The target is the bacterial small ribosomal subunit protein bS20: MPRRRTSLKSNRVNKRKHTRNLKIKVQLKKTAKKFQELLSEKNFAEAKTFIAKVFSQLDKAAKKNIIHPATANRRKSRLTRRLSKAA

The starting binder is an antibody Fv: VH: QVQLVQSGAEVKKPGSSVKVSCKASGYTFTTRNIHWVRQAPGQGLEWMGIIIPAVNYEYYNQRFKGRVTITADESTSTAYMELSSLRSEDTAVYYCARADSPIGAFAYWGQGTLVTVSS VL: DIVMTQTPLSLSVTPGQPASISCRSSQSLDGRNGESGLHWYLQKPGQSPQLLIYKANKRASGVPDRFSGSGSGTDFTLKISRVEAEDVGVYYCMQNFESPLTFGQGTKLEIK

A model of the two together, with the target as the first chain:
Amino acid sequence: MPRRRTSLKSNRVNKRKHTRNLKIKVQLKKTAKKFQELLSEKNFAEAKTFIAKVFSQLDKAAKKNIIHPATANRRKSRLTRRLSKAA
Amino acid sequence: QVQLVQSGAEVKKPGSSVKVSCKASGYTFTTRNIHWVRQAPGQGLEWMGIIIPAVNYEYYNQRFKGRVTITADESTSTAYMELSSLRSEDTAVYYCARADSPIGAFAYWGQGTLVTVSS
Amino acid sequence: DIVMTQTPLSLSVTPGQPASISCRSSQSLDGRNGESGLHWYLQKPGQSPQLLIYKANKRASGVPDRFSGSGSGTDFTLKISRVEAEDVGVYYCMQNFESPLTFGQGTKLEIK
């Protein structure tokens, strides 16, 4: 039946999107963790340059609808404040 | 015991490239960052860039932008620094160094690699 | 770029006497918590640099207590209370407050 074939294609697409979203979530978590480590180590120079990588990962997650754009913006603002308070 | 062991000395012609390796041991490679620093004969220290292996992130001193590439291979616990379009003023000892937590400074250094650029 | 200026560039010291090396930065290296992104290294003849002092005033592991660091803002000092023959080499200050990381031009310490 055409409906069965469409359903099977939809299931494959959903599995690919889920796998991609997990990879993005894992990368975002790793990147955010590394930024926090740089701050705690007082590696000011590295933290100042690396924050752009964290912003990039937040924007990617928002673009893929993993997090809301407003959430990404709030987290960027919070990260900027953390950097300013440490430096 | 933490060690950074670098590849051997190299003699290069102007316009060529050199790739220096820095093999790390005694710790989990992805838990610390590797910096590259060079020293021309009889001169001071110059920072070239950093790699953060855990997230494959590099940042370069703008003086070397376009000529330096820093990479890491987690499977061999090795960082690499490649400098292209070599000039005579690139003759130097090249060091890798590990930034440490909570110190923030370079507590461990490789033995250095002399790169001589001559015609 | 943050310019790091060391004085003197060369220092000749009688063994057992004190030594003092100054490092000045073109802008403040102070973090909000009072810690400074200023570090000191010694490069002994024929060797790689070794960390002496980190965050302006903290001794690295294995560094004798005759070495001390002080200062904040733009002015920093490394002191050796009693110079020994093994202290010969070139001393560098380094900042990691901003990229690119930058070093002072070095201070060569000799025994006279």

The site is mostly helical. It presents target lysines such as K34 and K53, acidic E41 and E46, a patch around T49 and F50, and the tail from S84 to A87. Numbering runs sequentially along each chain, not by an antibody scheme. All structures and outcomes here are computed; nothing is measured.

## Light-chain R32→L

Light-chain R32 lies along the target's tail, hydrogen-bonding to the S84 and A86 backbones. After R32→L, how well does the antibody bind? Probably less well than before. Leucine touches only target K85, suggesting that arginine's reach and polar tip help hold the tail.

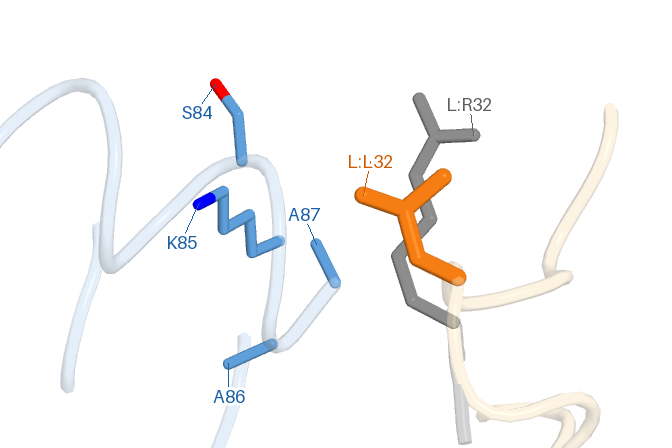
Light-chain R32→L beside target S84 to A87, with the old side chain gray, the new one orange and target residues blue. Each close-up shows one of several predicted models, with close polar atoms joined by dashes; only those that persist from model to model count as bonds in the text.

## Heavy-chain Y57→P and S101→N

Heavy-chain Y57 rests against target F50 and K53 and hydrogen-bonds to the T49 backbone, while heavy-chain S101 bonds to target E41. Should we prioritize Y57→P with S101→N? No, predicted binding falls sharply. The mutant cannot be placed reliably; lost aromatic packing or proline's rigidity may contribute, but neither substitution is isolated.

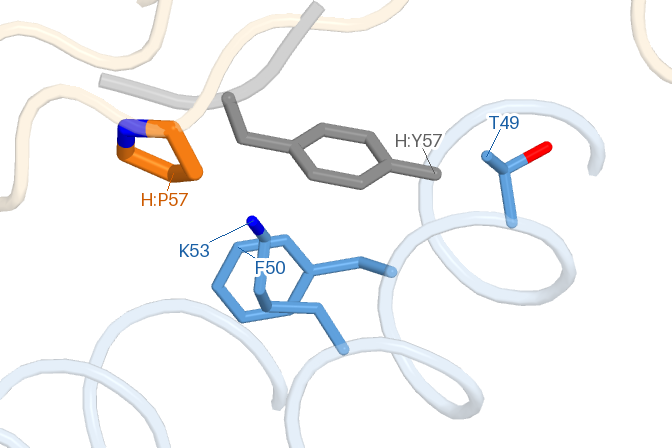
Heavy-chain Y57→P with target T49, F50 and K53.

## Heavy-chain A99→R

Heavy-chain A99 makes no consistent target contact. Should we expect A99→R to improve the binder? Yes, improvement is expected, and this mutant becomes the current lead. Arginine reaches target E46 and forms a salt bridge, which apparently outweighs lost contacts with target K34, E41 and K42.

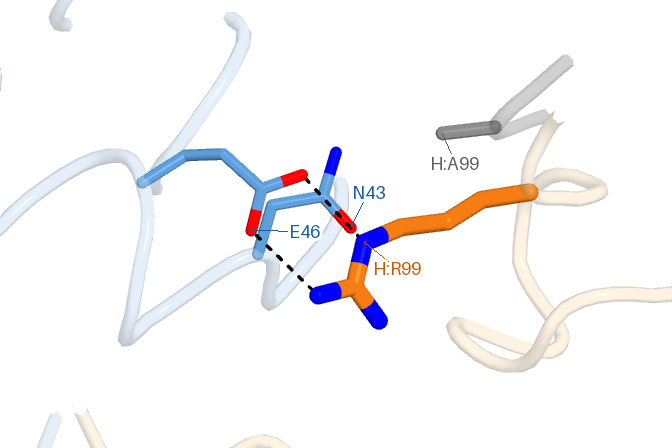
Heavy-chain A99→R with target N43 and E46.

## Heavy-chain I52→F and light-chain F97→V

Heavy-chain I52 touches target K34 and F50, and the light-chain F97 backbone hydrogen-bonds to target K48. Is the mutant with I52→F and F97→V predicted to bind more strongly? No, it appears comparable, so the current lead stays. The new phenylalanine covers target E46, T49 and F50, while valine only grazes A45 and K48. Gains and losses may cancel.

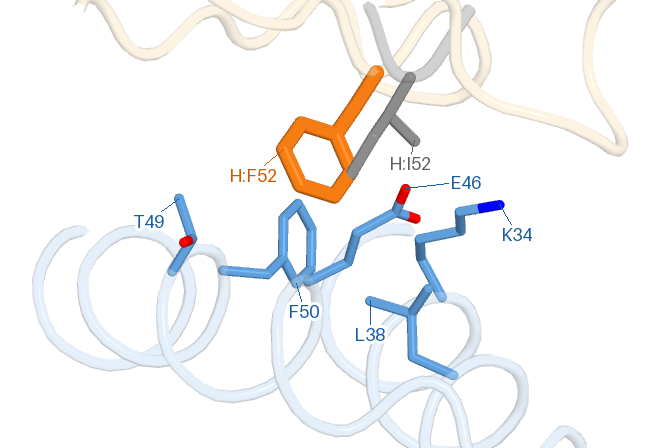
Heavy-chain I52→F with target K34, L38, E46, T49 and F50.

## Heavy-chain I52→D

After I52→D puts an acid at this heavy-chain contact with target K34 and F50, how well does the antibody bind? Probably about as well as before. Aspartate forms a salt bridge with target K34, and nearby hydrogen bonds appear, perhaps compensating for lost hydrophobic packing.

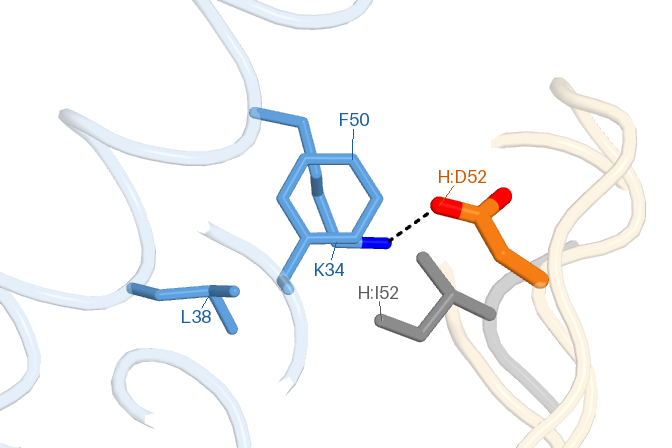
Heavy-chain I52→D with target K34, L38 and F50.

## Heavy-chain Y57→V and Y59→P

Heavy-chain Y57 contacts target T49, F50 and K53, and heavy-chain Y59 also leans on T49. Does Y57→V with Y59→P deserve priority? No, predicted binding drops steeply. No dependable docked structure emerges, possibly because both rings are gone or because proline distorts the backbone.

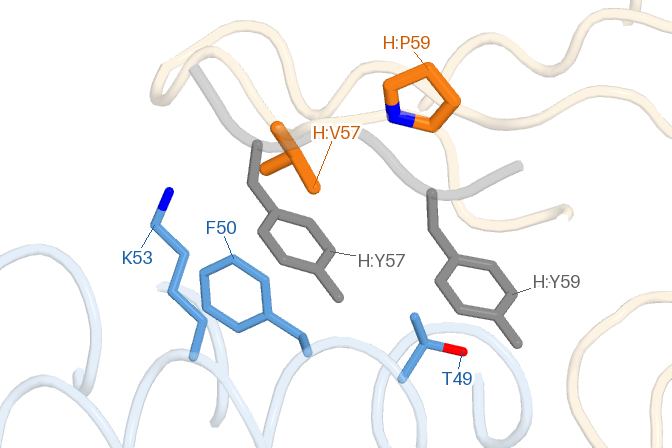
Heavy-chain Y57→V and Y59→P with target T49, F50 and K53.

## Heavy-chain I52→F and light-chain R32→I

Heavy-chain I52 meets target K34 and F50, while light-chain R32 holds the tail. If we introduce I52→F and R32→I, should the binder improve? No, expect a decline. Phenylalanine packs broadly, and the new isoleucine keeps target K85 and A87 but loses the S84 hydrogen bond. Given the earlier leucine result, the light-chain substitution is the likelier cause, though it is not tested alone.

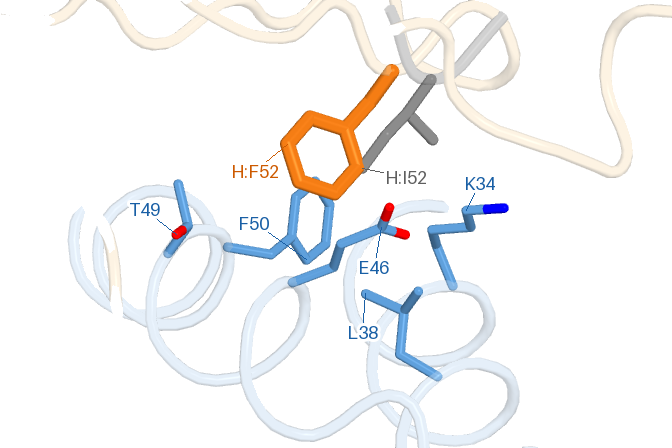
Heavy-chain I52→F with target K34, L38, E46, T49 and F50.

## Heavy-chain Y57→E

Heavy-chain Y57 spans target T49, F50 and K53. Is the Y57→E mutant predicted to bind more strongly? No, it appears to bind far more weakly. Glutamate still touches target F50 and gains a salt bridge with K53, but loses the T49 backbone bond. Charge pairing seems a poor substitute for tyrosine's ring and hydroxyl.

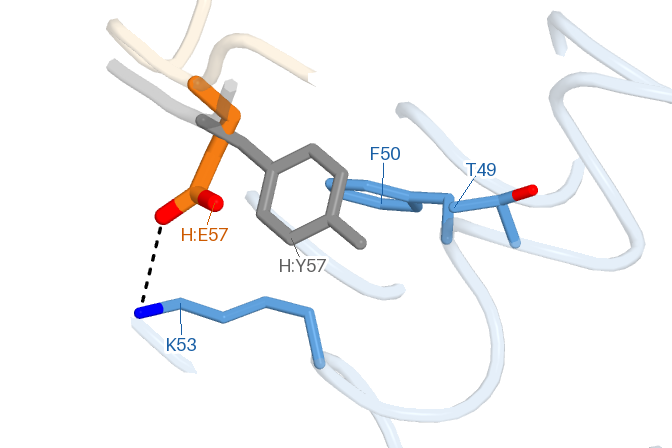
Heavy-chain Y57→E with target T49, F50 and K53.

## Heavy-chain Y59→G and R99→F

Heavy-chain Y59 touches target T49, and heavy-chain R99 pairs with target E46. After Y59→G and R99→F, how well does the antibody bind? Probably much less well. Its placement becomes uncertain; removing a ring and a salt bridge together could explain the decline.

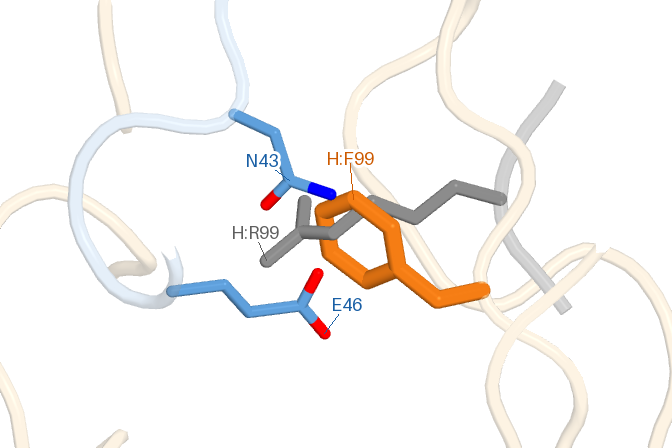
Heavy-chain R99→F with target N43 and E46.

## Light-chain G31→A and N33→S

Light-chain G31 and N33 only brush target A87 and K42, respectively. Should we prioritize G31→A with N33→S? Yes, predicted binding rises, and both join the current lead. Alanine settles against target F44 and A87, while serine skims A86. The added methyl may fill a small gap, but either substitution could be responsible.

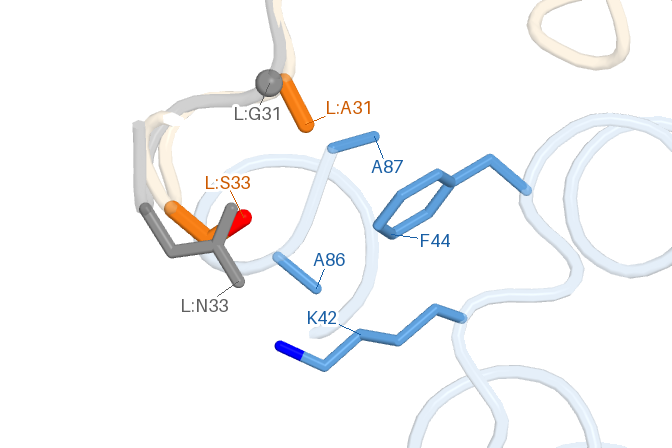
Light-chain G31→A and N33→S with target K42, F44, A86 and A87.

## Heavy-chain N33→S

Heavy-chain N33 now makes only glancing contact with target K34 and L38. Should we expect N33→S to help? No, expect no meaningful change. Serine hydrogen-bonds to target E46, and backbone bonds form to K30 and K53. Such bonds may merely replace ones made with water.

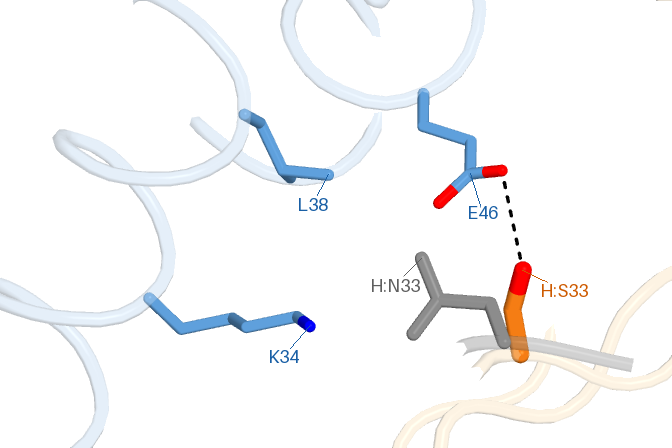
Heavy-chain N33→S with target K34, L38 and E46.

## Heavy-chain I50→V and light-chain A31→S

Heavy-chain I50 sits against target E46, and light-chain A31 against target F44 and A87. Are I50→V and A31→S predicted to strengthen binding? No, the mutant appears comparable. Both positions keep their partners while contacts shift elsewhere, suggesting that these small changes are tolerated.

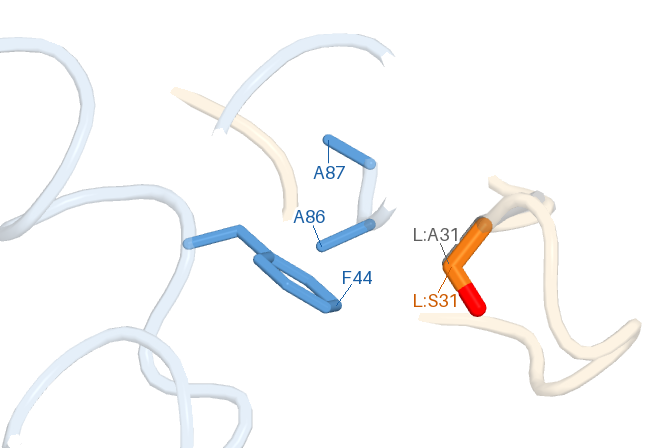
Light-chain A31→S with target F44, A86 and A87.

## Heavy-chain S101→R

Heavy-chain S101 touches target E41. How well does the antibody bind after S101→R? Probably about as well as before. Arginine adds a salt bridge to target E41, which may offer little because heavy-chain R32 already pairs with it.

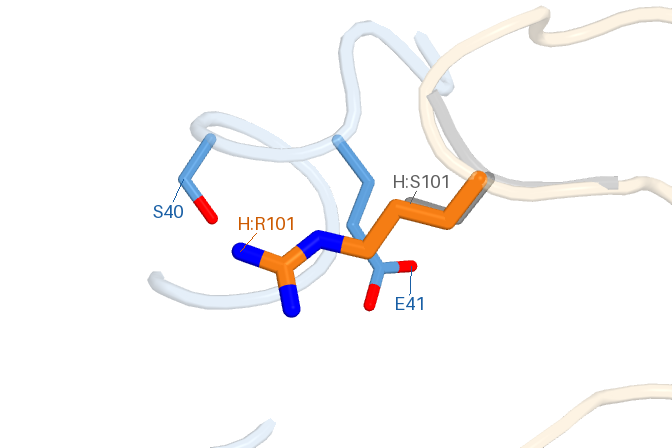
Heavy-chain S101→R with target S40 and E41.

## Light-chain S99→L

Light-chain S99 scarcely reaches target A45 and T49. Is S99→L worth prioritizing? Yes, predicted binding rises, and the substitution joins the current lead. Leucine nestles against target A45, E46 and T49. It probably fills spare room, outweighing lost light-chain contacts with target F44 and the A45 backbone, and a close approach of light-chain K55 to like-charged target K42.

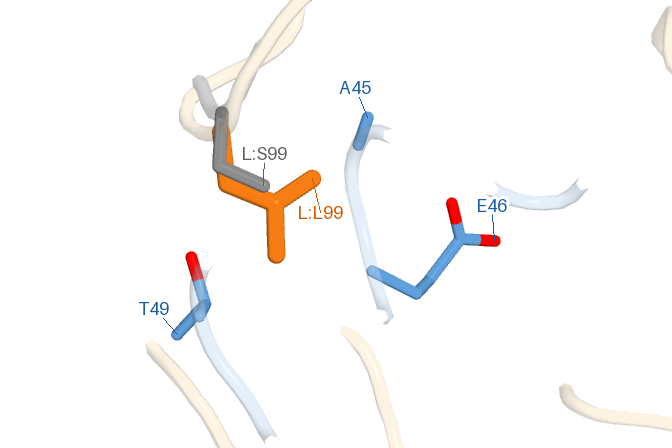
Light-chain S99→L with target A45, E46 and T49.

## Light-chain F97→I

Light-chain F97 bonds through its backbone to target K48. If we introduce F97→I, should the binder improve? No, expect much the same binding. The bond survives, presumably because it does not need the ring, although light-chain L99 loses touch with target E46.

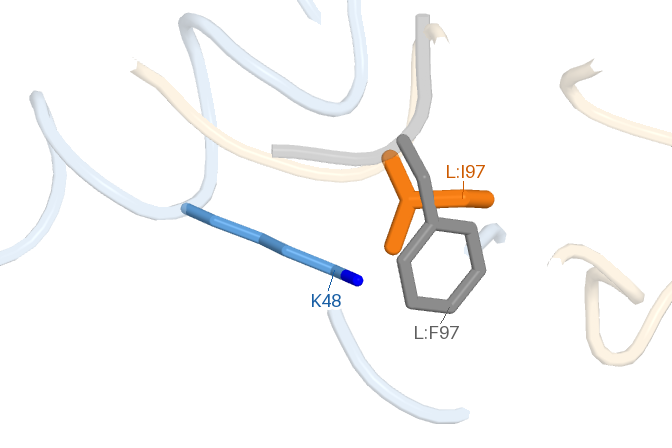
Light-chain F97→I with target K48.

## Heavy-chain R99→N

Heavy-chain R99 lies against target E46 in a salt bridge. Is the R99→N mutant predicted to bind more strongly? No, it appears weaker. Asparagine hydrogen-bonds to target N43 and E46, but a short, neutral side chain apparently cannot match arginine's reach and charge.

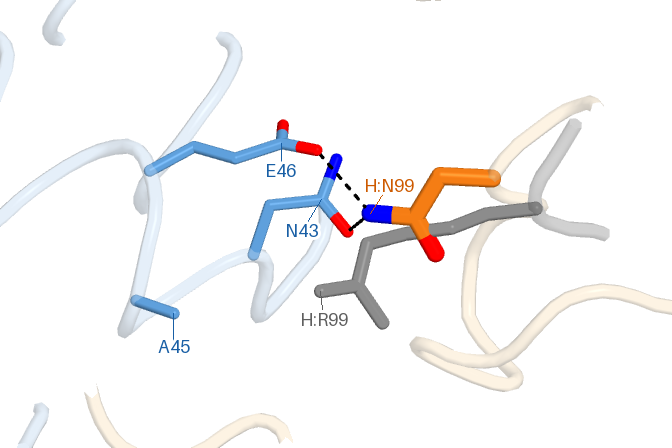
Heavy-chain R99→N with target N43, A45 and E46.

## What this target wants

The best design carries heavy-chain A99→R and light-chain G31→A, N33→S and S99→L. It has a confidently modelled interface and is predicted to bind far better than the start.

Its sequence is: VH: QVQLVQSGAEVKKPGSSVKVSCKASGYTFTTRNIHWVRQAPGQGLEWMGIIIPAVNYEYYNQRFKGRVTITADESTSTAYMELSSLRSEDTAVYYCARRDSPIGAFAYWGQGTLVTVSS VL: DIVMTQTPLSLSVTPGQPASISCRSSQSLDARSGESGLHWYLQKPGQSPQLLIYKANKRASGVPDRFSGSGSGTDFTLKISRVEAEDVGVYYCMQNFELPLTFGQGTKLEIK

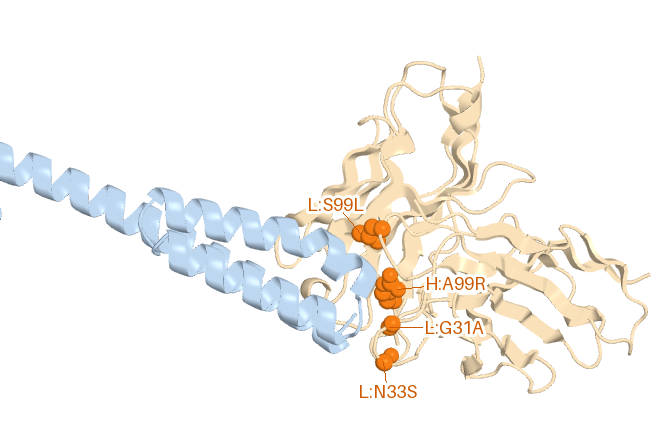
The final complex, with the target pale blue, the binder pale orange and side chains that differ from the start as orange spheres.

The predictions favor surrounding target E46, with arginine at heavy-chain 99 supplying charge, heavy-chain H35 a hydrogen bond, and heavy-chain I50 and light-chain L99 nonpolar packing. They also favor tyrosine at heavy-chain 57, against target F50 and K53. Heavy-chain Y59 looks worth keeping over target T49, though it is never changed alone. At the target's tail, the preferred light-chain combination is R32 flanked by small A31 and S33.

Heavy-chain 33, 50, 52 and 101 and light-chain 97 appear to tolerate the substitutions tried, and an extra hydrogen bond or salt bridge does not guarantee a gain. The predictions argue against hydrophobic replacements for light-chain R32, neutral residues at heavy-chain 99, and trading the heavy-chain 57 and 59 tyrosines for proline or other nonaromatic residues, even one whose charge complements the target.